Side-chain swaps in a minibinder against an IPExxxVDY family protein

A tyrosine on a helix of the target, an IPExxxVDY family protein, is the landmark of this site: both helices of the 67-residue starting minibinder meet its ring. A second tyrosine and basic side chains lie nearby, and an arginine-bearing loop leads on to two aspartates.

Target sequence: MPIYEVNINDFSNDDYTLIGIHTTLNDYRLAYLLNKHLQVNFRRANYDLDFFQKNIESSYIVYEYTNTKLDQDWFLISNVFKYTLETESISLFGQSDSTSFLIPEKKKVDFFLKIEGGFDYDFIVKLIEKINQIQQIITSYEIEVNSLKSKDFLIF

Starting binder sequence: NRPMTEREKRIIFLEGQLKILSSKMEQYVKAGSPKAKEYEKLVEETFKELAELLDQEEEEEEKEQQQ

Folding the sequences together gives this model.
């Protein structure tokens, strides 16, 4: 098979930038602040990332934005799904909440910002600096996608 | 103990509406229902109004910090 024209790895979703965001904000406040400070237009996607594992249904919120000037597609994705477990188990303090993660090896990340297409590393560095200047955001940083065991959950 | 402003009450209401409408939107999209488009529009309108109120909230906080 010729490698000069088509490489299956080159057409995988591994050709994206992933940024982790740490914040106490909920999804709509974060989307609002990113829209305001980055001059972008995130909109709530008409789908979530839905999974069924170990009899637990989980759902992770998605906002979308298309940057036509840079030929990029942006996705703001929740990493955290909270649910009430119907079990016979009793927590120490009564009712318990359970948490599932889209990417369990990155439990400290509250939201991912995924950017497909139009790669420009200087743009990404400056973008992270702008995000970090937003008062309500604790921190943000680029995540090396190839180090993730659960990266297939970010292909959608 | 301060009573909530009308803006704060509206924000709380719209947050609840955004959650409900977003859930219904996804359900209608999965079902292939023609209502999906209607709910997509309602979600968008709800988010836009919420953003306008959040703009007002930040503007008032900036004025208070400058005083």
């Amino acid at each position: 098979m010729p490698i000069y024209e088509v490489n299956i790895n080159d057409f995988s979703n591994d050709d994206y930038t992933l940024i982790g965001i740490h914040t106490t904000l909920n999804d709509y406040r974060l989307a609002y602040l990113l829209n305001k400070h980055l001059q972008v237009n995130f909109r709530r996607a008409n789908y979530d990332l839905d999974f069924f594992q170990k009899n637990i249904e989980s759902s992770y919120i998605v906002y979308e934005y298309t940057n036509t000037k840079l030929d990029q597609d942006w996705f703001l994705i929740s990493n955290v799904f909270k649910y009430t477990l119907e079990t016979e188990s009793i927590s120490l303090f009564g009712q318990s909440d359970s948490t599932s993660f889209l990417i369990p090896e990155k439990k400290k990340v509250d939201f991912f910002l995924k950017i497909e297409g139009g790669f420009d590393y200087d743009f990404i560095v400056k973008l992270i600096e702008k995000i970090n200047q937003i008062q309500q955001i604790i921190t943000s940083y680029e995540i090396e996608v190839n180090s993730l065991k659960s990266k297939d959950f970010l292909i959608f | 103990n301060r009573p909530m402003t009308e803006r704060e009450k509206r924000i709380i209401f719209l947050e609840g509406q955004l959650k409900i409408l977003s859930s219904k939107m996804e359900q209608y999209v999965k079902a292939g229902s023609p209502k999906a488009k209607e709910y997509e529009k309602l979600v968008e309108e709800t988010f836009k109004e919420l953003a306008e109120l959040l703009d007002q909230e930040e503007e008032e906080e900036e004025k208070e910090q400058q005083q």

All structures described here, and all gains, losses and ties, are estimated by computation rather than measured. Each design carries one or more binder swaps made in the parent, meaning the best design up to that point.

(1) K30P+D55K+E58K has a strongly negative predicted effect. In the parent, binder K30 pairs with target D50, while D55 and E58 pair with target K36. The design cannot be placed reliably on the target, so its contacts are unknown. Proline may disrupt helix 1 and the new lysines may repel K36, but their shares cannot be separated.

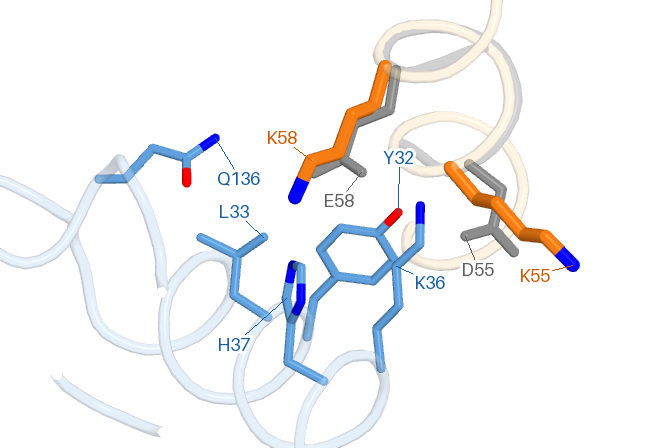
D55K+E58K laid onto the parent's pose near target Y32 and K36, with old side chains gray, new ones orange and target residues blue. Only one of the repeated predictions is pictured each time, with dashes for its possible hydrogen bonds; the text goes by what most predictions agree on, which may be fewer bonds.

(2) E15V, in helix 1, is predicted to be harmful. The glutamate lies against target Y28 and hydrogen-bonds to it and to target N26. Valine still touches the ring but can form neither bond, and binder L18 loses contact with Y28. Nonpolar contact alone appears insufficient at position 15.

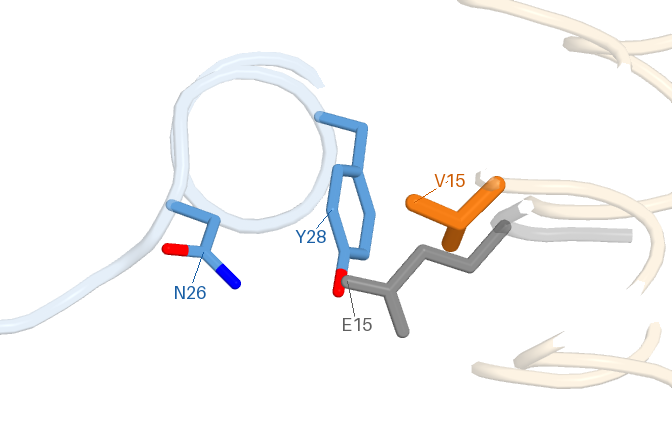
E15V beside target N26 and Y28.

(3) E40L, in helix 2, is expected to give a weaker binder. Leucine keeps the glutamate's contact with target N46 but not its hydrogen bond. Binder E15 and E26 also trade their hydrogen bonds for salt bridges to target R29 and R44, respectively. A polar link from position 40 to the loop may help seat the binder.

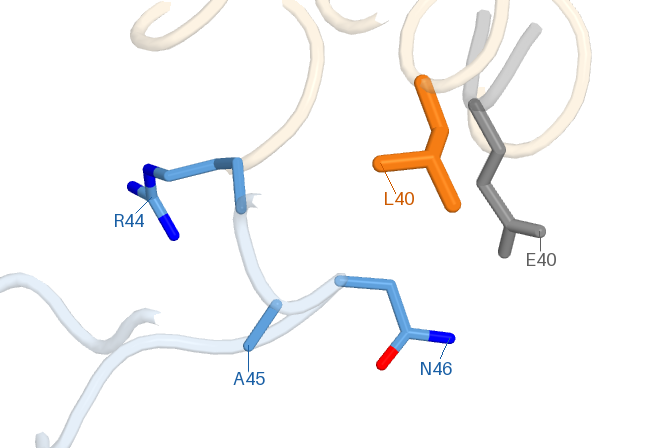
E40L with target R44, A45 and N46.

(4) A51I is predicted to be harmless but no improvement, and is not kept. Either side chain rests on target Y32 from helix 2. Binder I11 gains contact with target Y28 as L18 loses it, and two hydrogen bonds disappear: that from E15 to target N26, and a backbone bond between D55 and Y32. The added bulk seems to bring no net benefit.

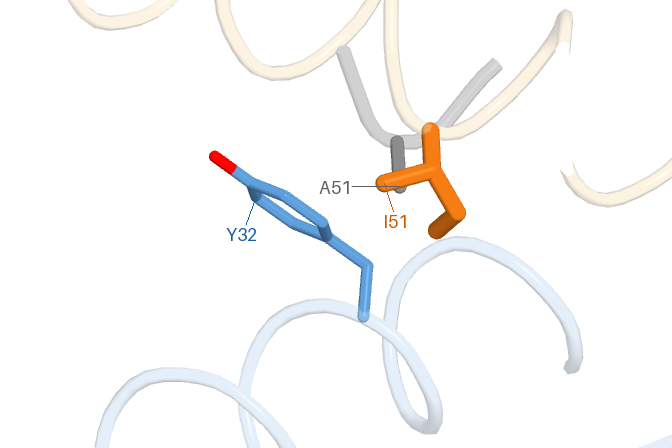
A51I next to target Y32.

(5) With E15L, the design is expected to be a much weaker binder. Like valine, leucine touches target Y28 without hydrogen-bonding to it or to N26, again suggesting a need for a polar group. The backbone bond between binder D55 and target Y32 also goes. The contacts do not clearly explain why leucine fares so badly.

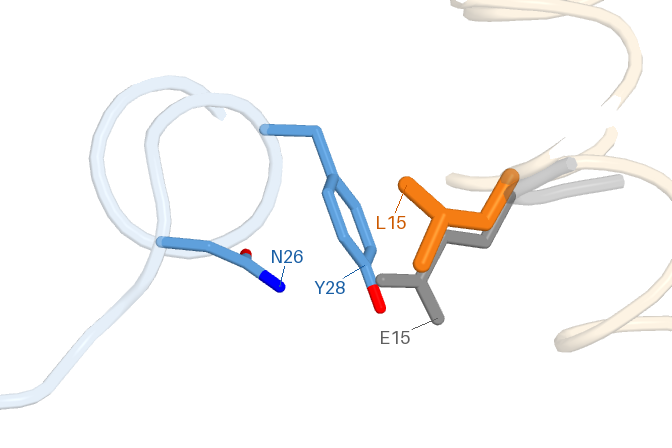
E15L beside target N26 and Y28.

(6) L54F is predicted to be helpful, and this design becomes the parent. Leucine at this helix 2 position contacts target R29 and Y32. Phenylalanine reaches Y28 as well, so its broad ring probably fits better against the two tyrosines. The gain comes despite losing the backbone hydrogen bond between position 54 and Y32, and the bond from binder E15 to target N26.

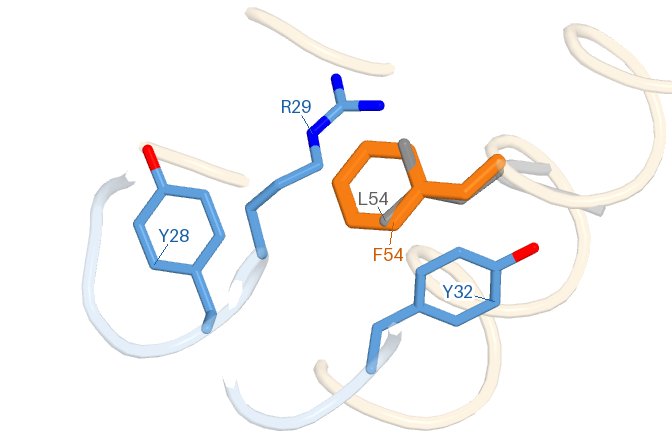
L54F among target Y28, R29 and Y32.

(7) For E26K+E40R+E44D the predicted effect is positive, and all three swaps pass into the new parent. Binder E26, in helix 1, held a negative charge close to target D48, whereas lysine forms salt bridges with D48 and D50 and a hydrogen bond with S59. Binder R40 bonds to the backbone of target R44 instead of to N46, although it sits near the like-charged R43. Binder D44 preserves the salt bridge to R43, and S22 gains contact with target R44. Charge reversal at position 26 is a plausible contributor, but no swap is isolated.

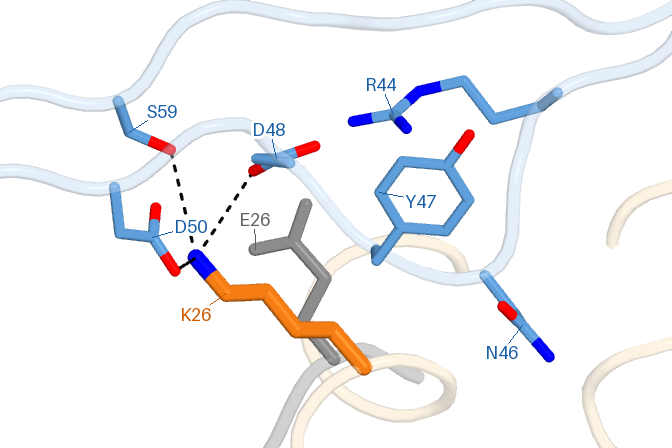
E26K with target D48, D50 and S59.

(8) K26R+R40Y+F54Y is predicted to be harmful. Binder R26 still pairs with target D48 but loses D50 and S59 and approaches the positive R44. Binder Y40 leans on target N46, giving up the bond to the R44 backbone, and Y54 no longer reaches target Y28. Any of these losses could be responsible.

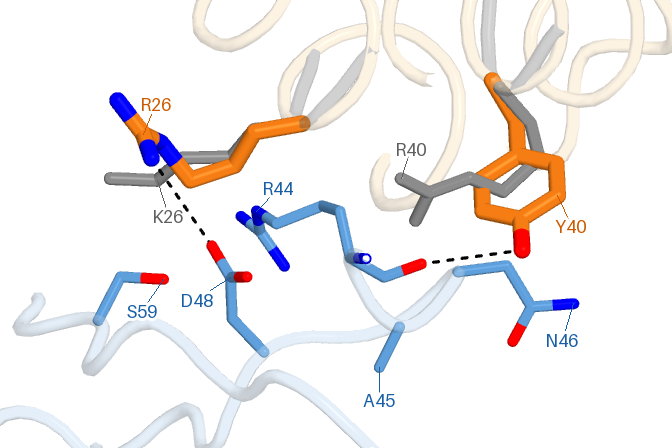
K26R+R40Y near target R44, N46 and D48, with the parent laid onto the new pose.

(9) R40Q+A51S+E60Q has an essentially neutral predicted effect, and the parent stays. Binder Q40 retains the hydrogen bond to the target R44 backbone, S51 still meets target Y32, and position 60 makes no lasting contact either way. This suggests that hydrogen bonding matters more than positive charge at position 40.

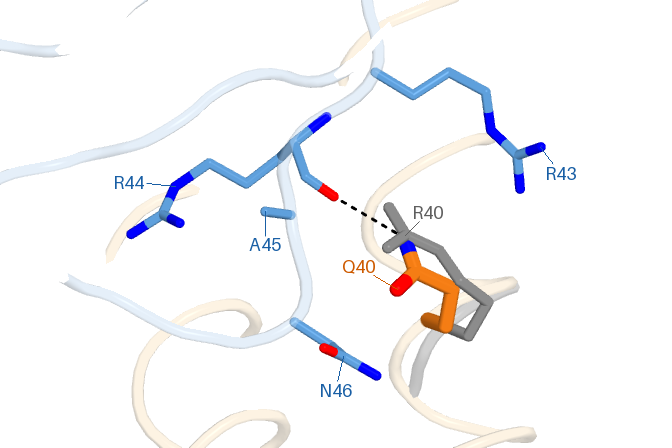
R40Q along target R43, R44, A45 and N46.

(10) R40F+L50Q+E57G is predicted to be very harmful. Binder F40 contacts target N46 but lacks the bond to the R44 backbone. Q50 brings a polar group against target Y28, which leucine only grazed, and G57 drops the salt bridge to target R29. Glycine may also loosen helix 2, though the damage cannot be assigned to one swap.

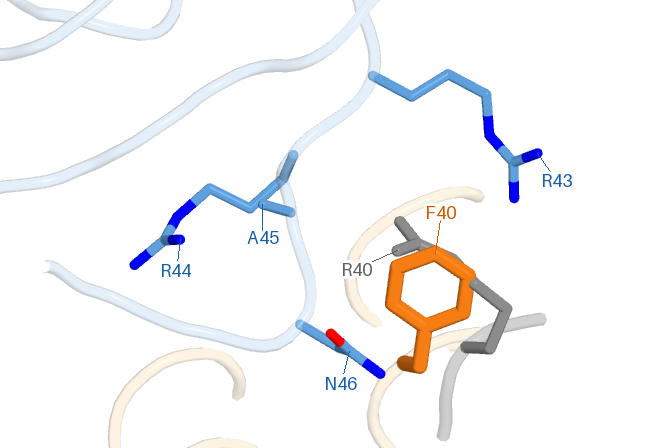
R40F along target R43, R44, A45 and N46.

(11) K26Q is expected to bind about as well as the parent, which is retained. Glutamine gives up the salt bridges to target D48 and D50 and the bond to S59, but hydrogen-bonds to D48 and lies against N46 and Y47. A positive charge thus seems optional here, and relief of the original glutamate's repulsion may be what counts.

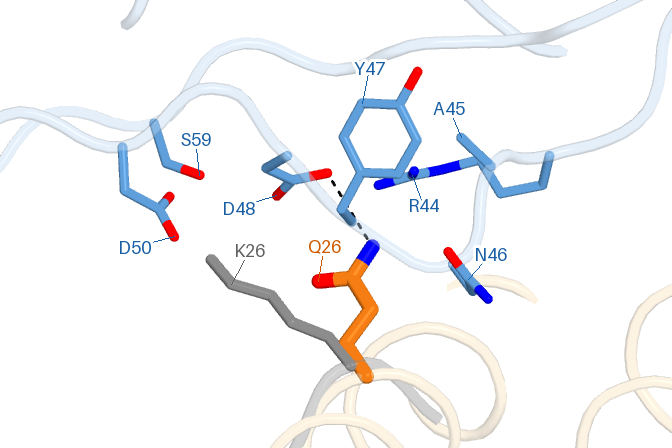
K26Q with target N46, Y47, D48, D50 and S59.

(12) The predicted effect of K19A+K35L+E57Q is neutral, and the swaps are not carried forward. Binder positions 19 and 35 have no stable target partner before or after. Q57 only brushes target R29, where glutamate formed a salt bridge, so that pairing appears to add little.

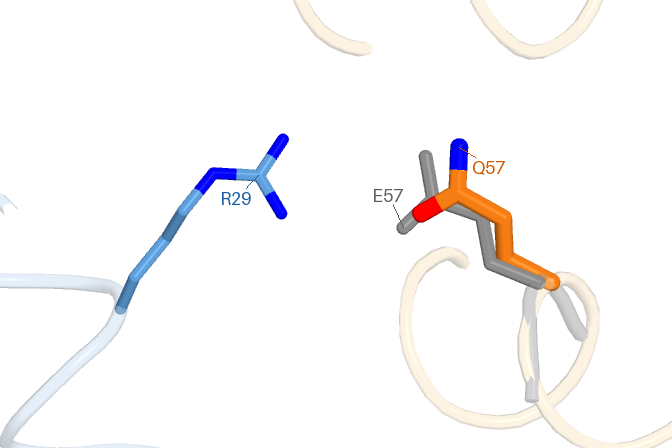
E57Q next to target R29.

(13) K26H+V43D+F47N is expected to be a far weaker binder. In the parent, F47 on helix 2 nestles among target Y28, A31, Y32 and Y63, while asparagine keeps only a glancing contact with Y28. Binder D43 largely loses valine's contact with target R44, and H26 leaves the target aspartates for A45, N46 and Y47. Loss of the aromatic packing is a likely cause, but is not tested alone.

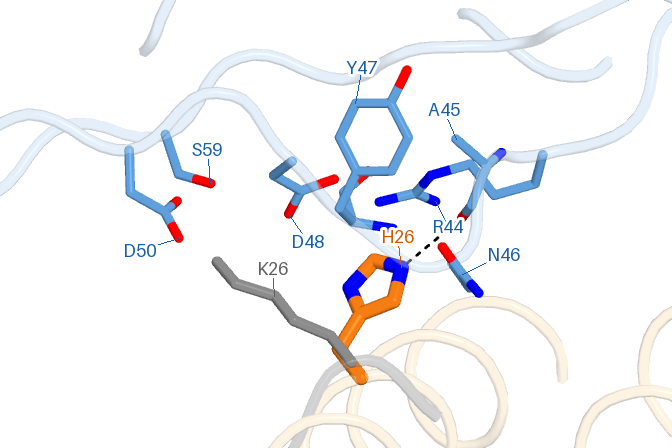
K26H with target A45, N46, Y47, D48 and D50.

(14) E15Q+R40G+F54W has a negative predicted effect. Binder Q15 keeps the hydrogen bond to target Y28, and W54 touches the same residues as phenylalanine. G40, however, lets go of the target loop, and binder K26 loses target D50 and S59. The missing side chain at position 40 may be the problem, though the other swaps could contribute.

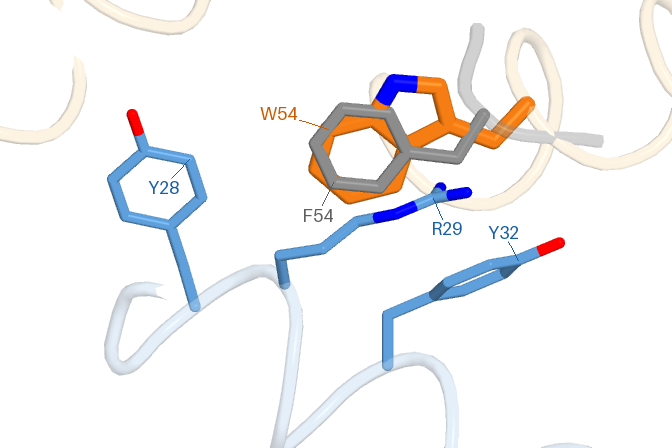
F54W among target Y28, R29 and Y32.

(15) A51N is predicted to be harmless, without displacing the parent. Asparagine rests on target Y32 just as alanine does, and the other contacts hold. Together with isoleucine and serine, it suggests that position 51 accepts a range of sizes and polarities.

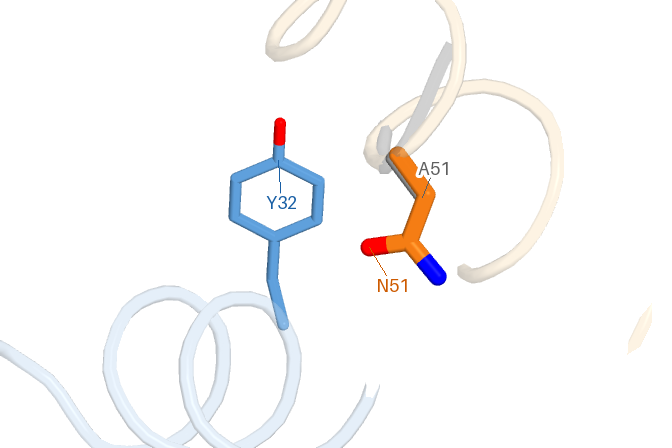
A51N next to target Y32.

(16) L18F leaves predicted binding about the same and is not adopted. Leucine on helix 1 touches only target Y28, whereas phenylalanine adds R44 and Y63. Binder S22 loses its own contact with target R44, so the ring may be redistributing packing more than adding to it.

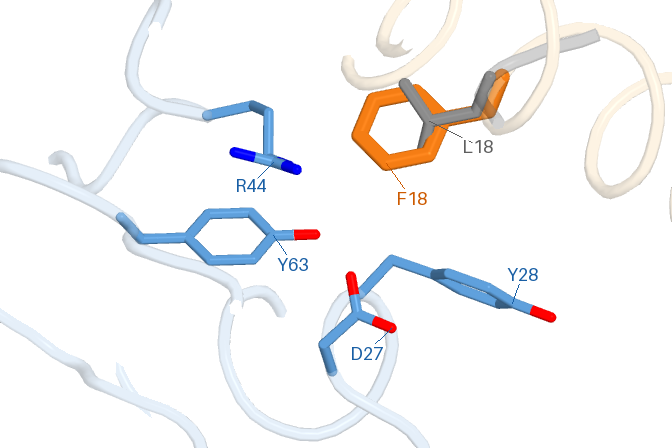
L18F with target Y28, R44 and Y63.

(17) For E15R+R40A+D55N, the predicted effect is strongly negative. Binder R15 touches target Y28 without the hydrogen bond, and A40 no longer holds the target loop. N55 keeps a backbone bond with target Y32 but loses the aspartate's other Y32 contacts and its salt bridge to K36. Polar links fail at three places, and their costs may add up.

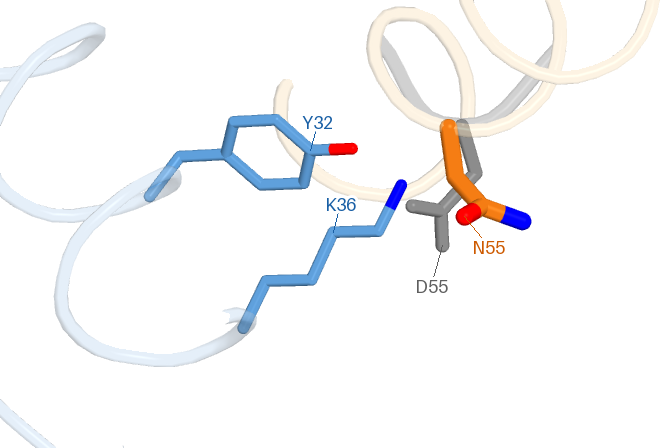
D55N beside target Y32 and K36.

(18) F54P is predicted to be highly harmful. Proline retains contact with target R29 but loses Y28 and Y32, and, lacking a backbone amide hydrogen, probably distorts helix 2. Changes extend to helix 1, where binder K26 loses its bond to target S59 and K30 its salt bridge to target D50.

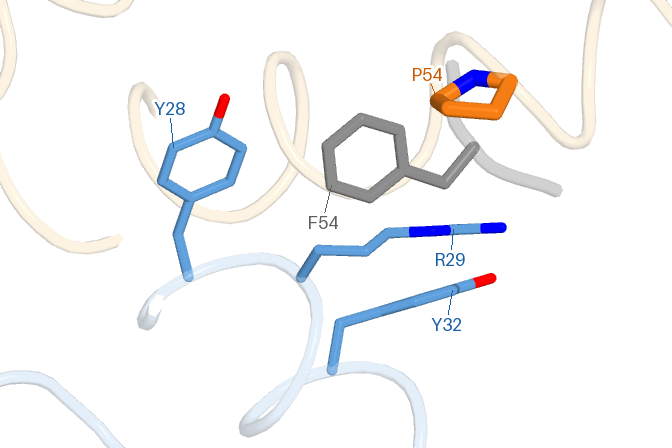
F54P among target Y28, R29 and Y32.

(19) E57A has no appreciable predicted effect, and the parent stands. Alanine removes the salt bridge to target R29 and puts no contact in its place. Made alone, this swap supports the inference from design 12 that the bridge is dispensable.

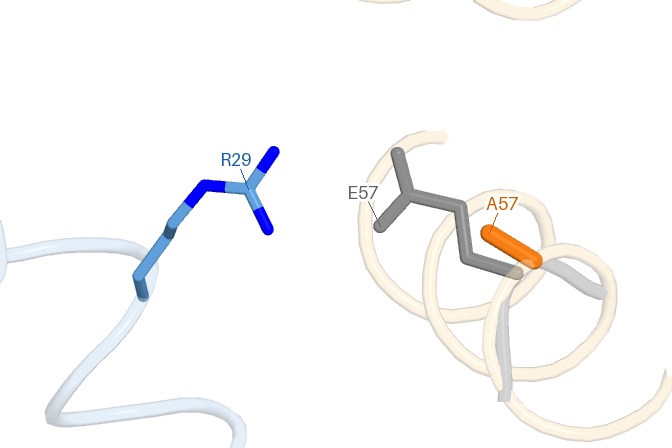
E57A next to target R29.

The best design overall is design 7, which differs from the start by E26K+E40R+E44D+L54F. It is expected to be a stronger binder than the starting design, and its interface is predicted with confidence.

Final binder sequence: NRPMTEREKRIIFLEGQLKILSSKMKQYVKAGSPKAKEYRKLVDETFKELAELFDQEEEEEEKEQQQ

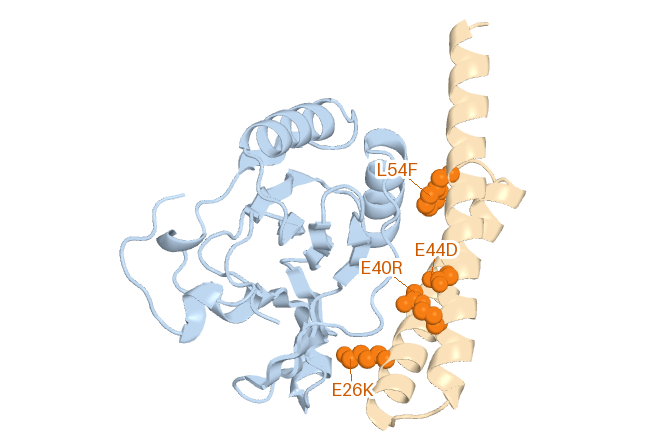
The whole final complex, with the target pale blue, the binder pale orange and the side chains changed from the start as orange spheres.

The predictions favor a binder that covers target Y28 and Y32 with aromatic rings. Phenylalanine at binder position 54 is the one gain traced to a single swap, while tyrosine and tryptophan there appear only in unfavorable combinations. Binder F47 seems to anchor the same surface. Around this core, the models prefer glutamate at 15, hydrogen-bonded to target Y28, and the best design retains aspartate at 55 against target Y32 and K36.

Toward the target loop, the predictions favor a hydrogen-bonding side chain such as arginine or glutamine at binder position 40, and lysine or glutamine at 26, facing target D48. Positions 18, 51 and 57 allow some variation. They argue against aliphatic residues at 15 or 40 and proline within the helices and, on the weaker evidence of combined swaps, against a small polar residue at 47 or lysines facing target K36.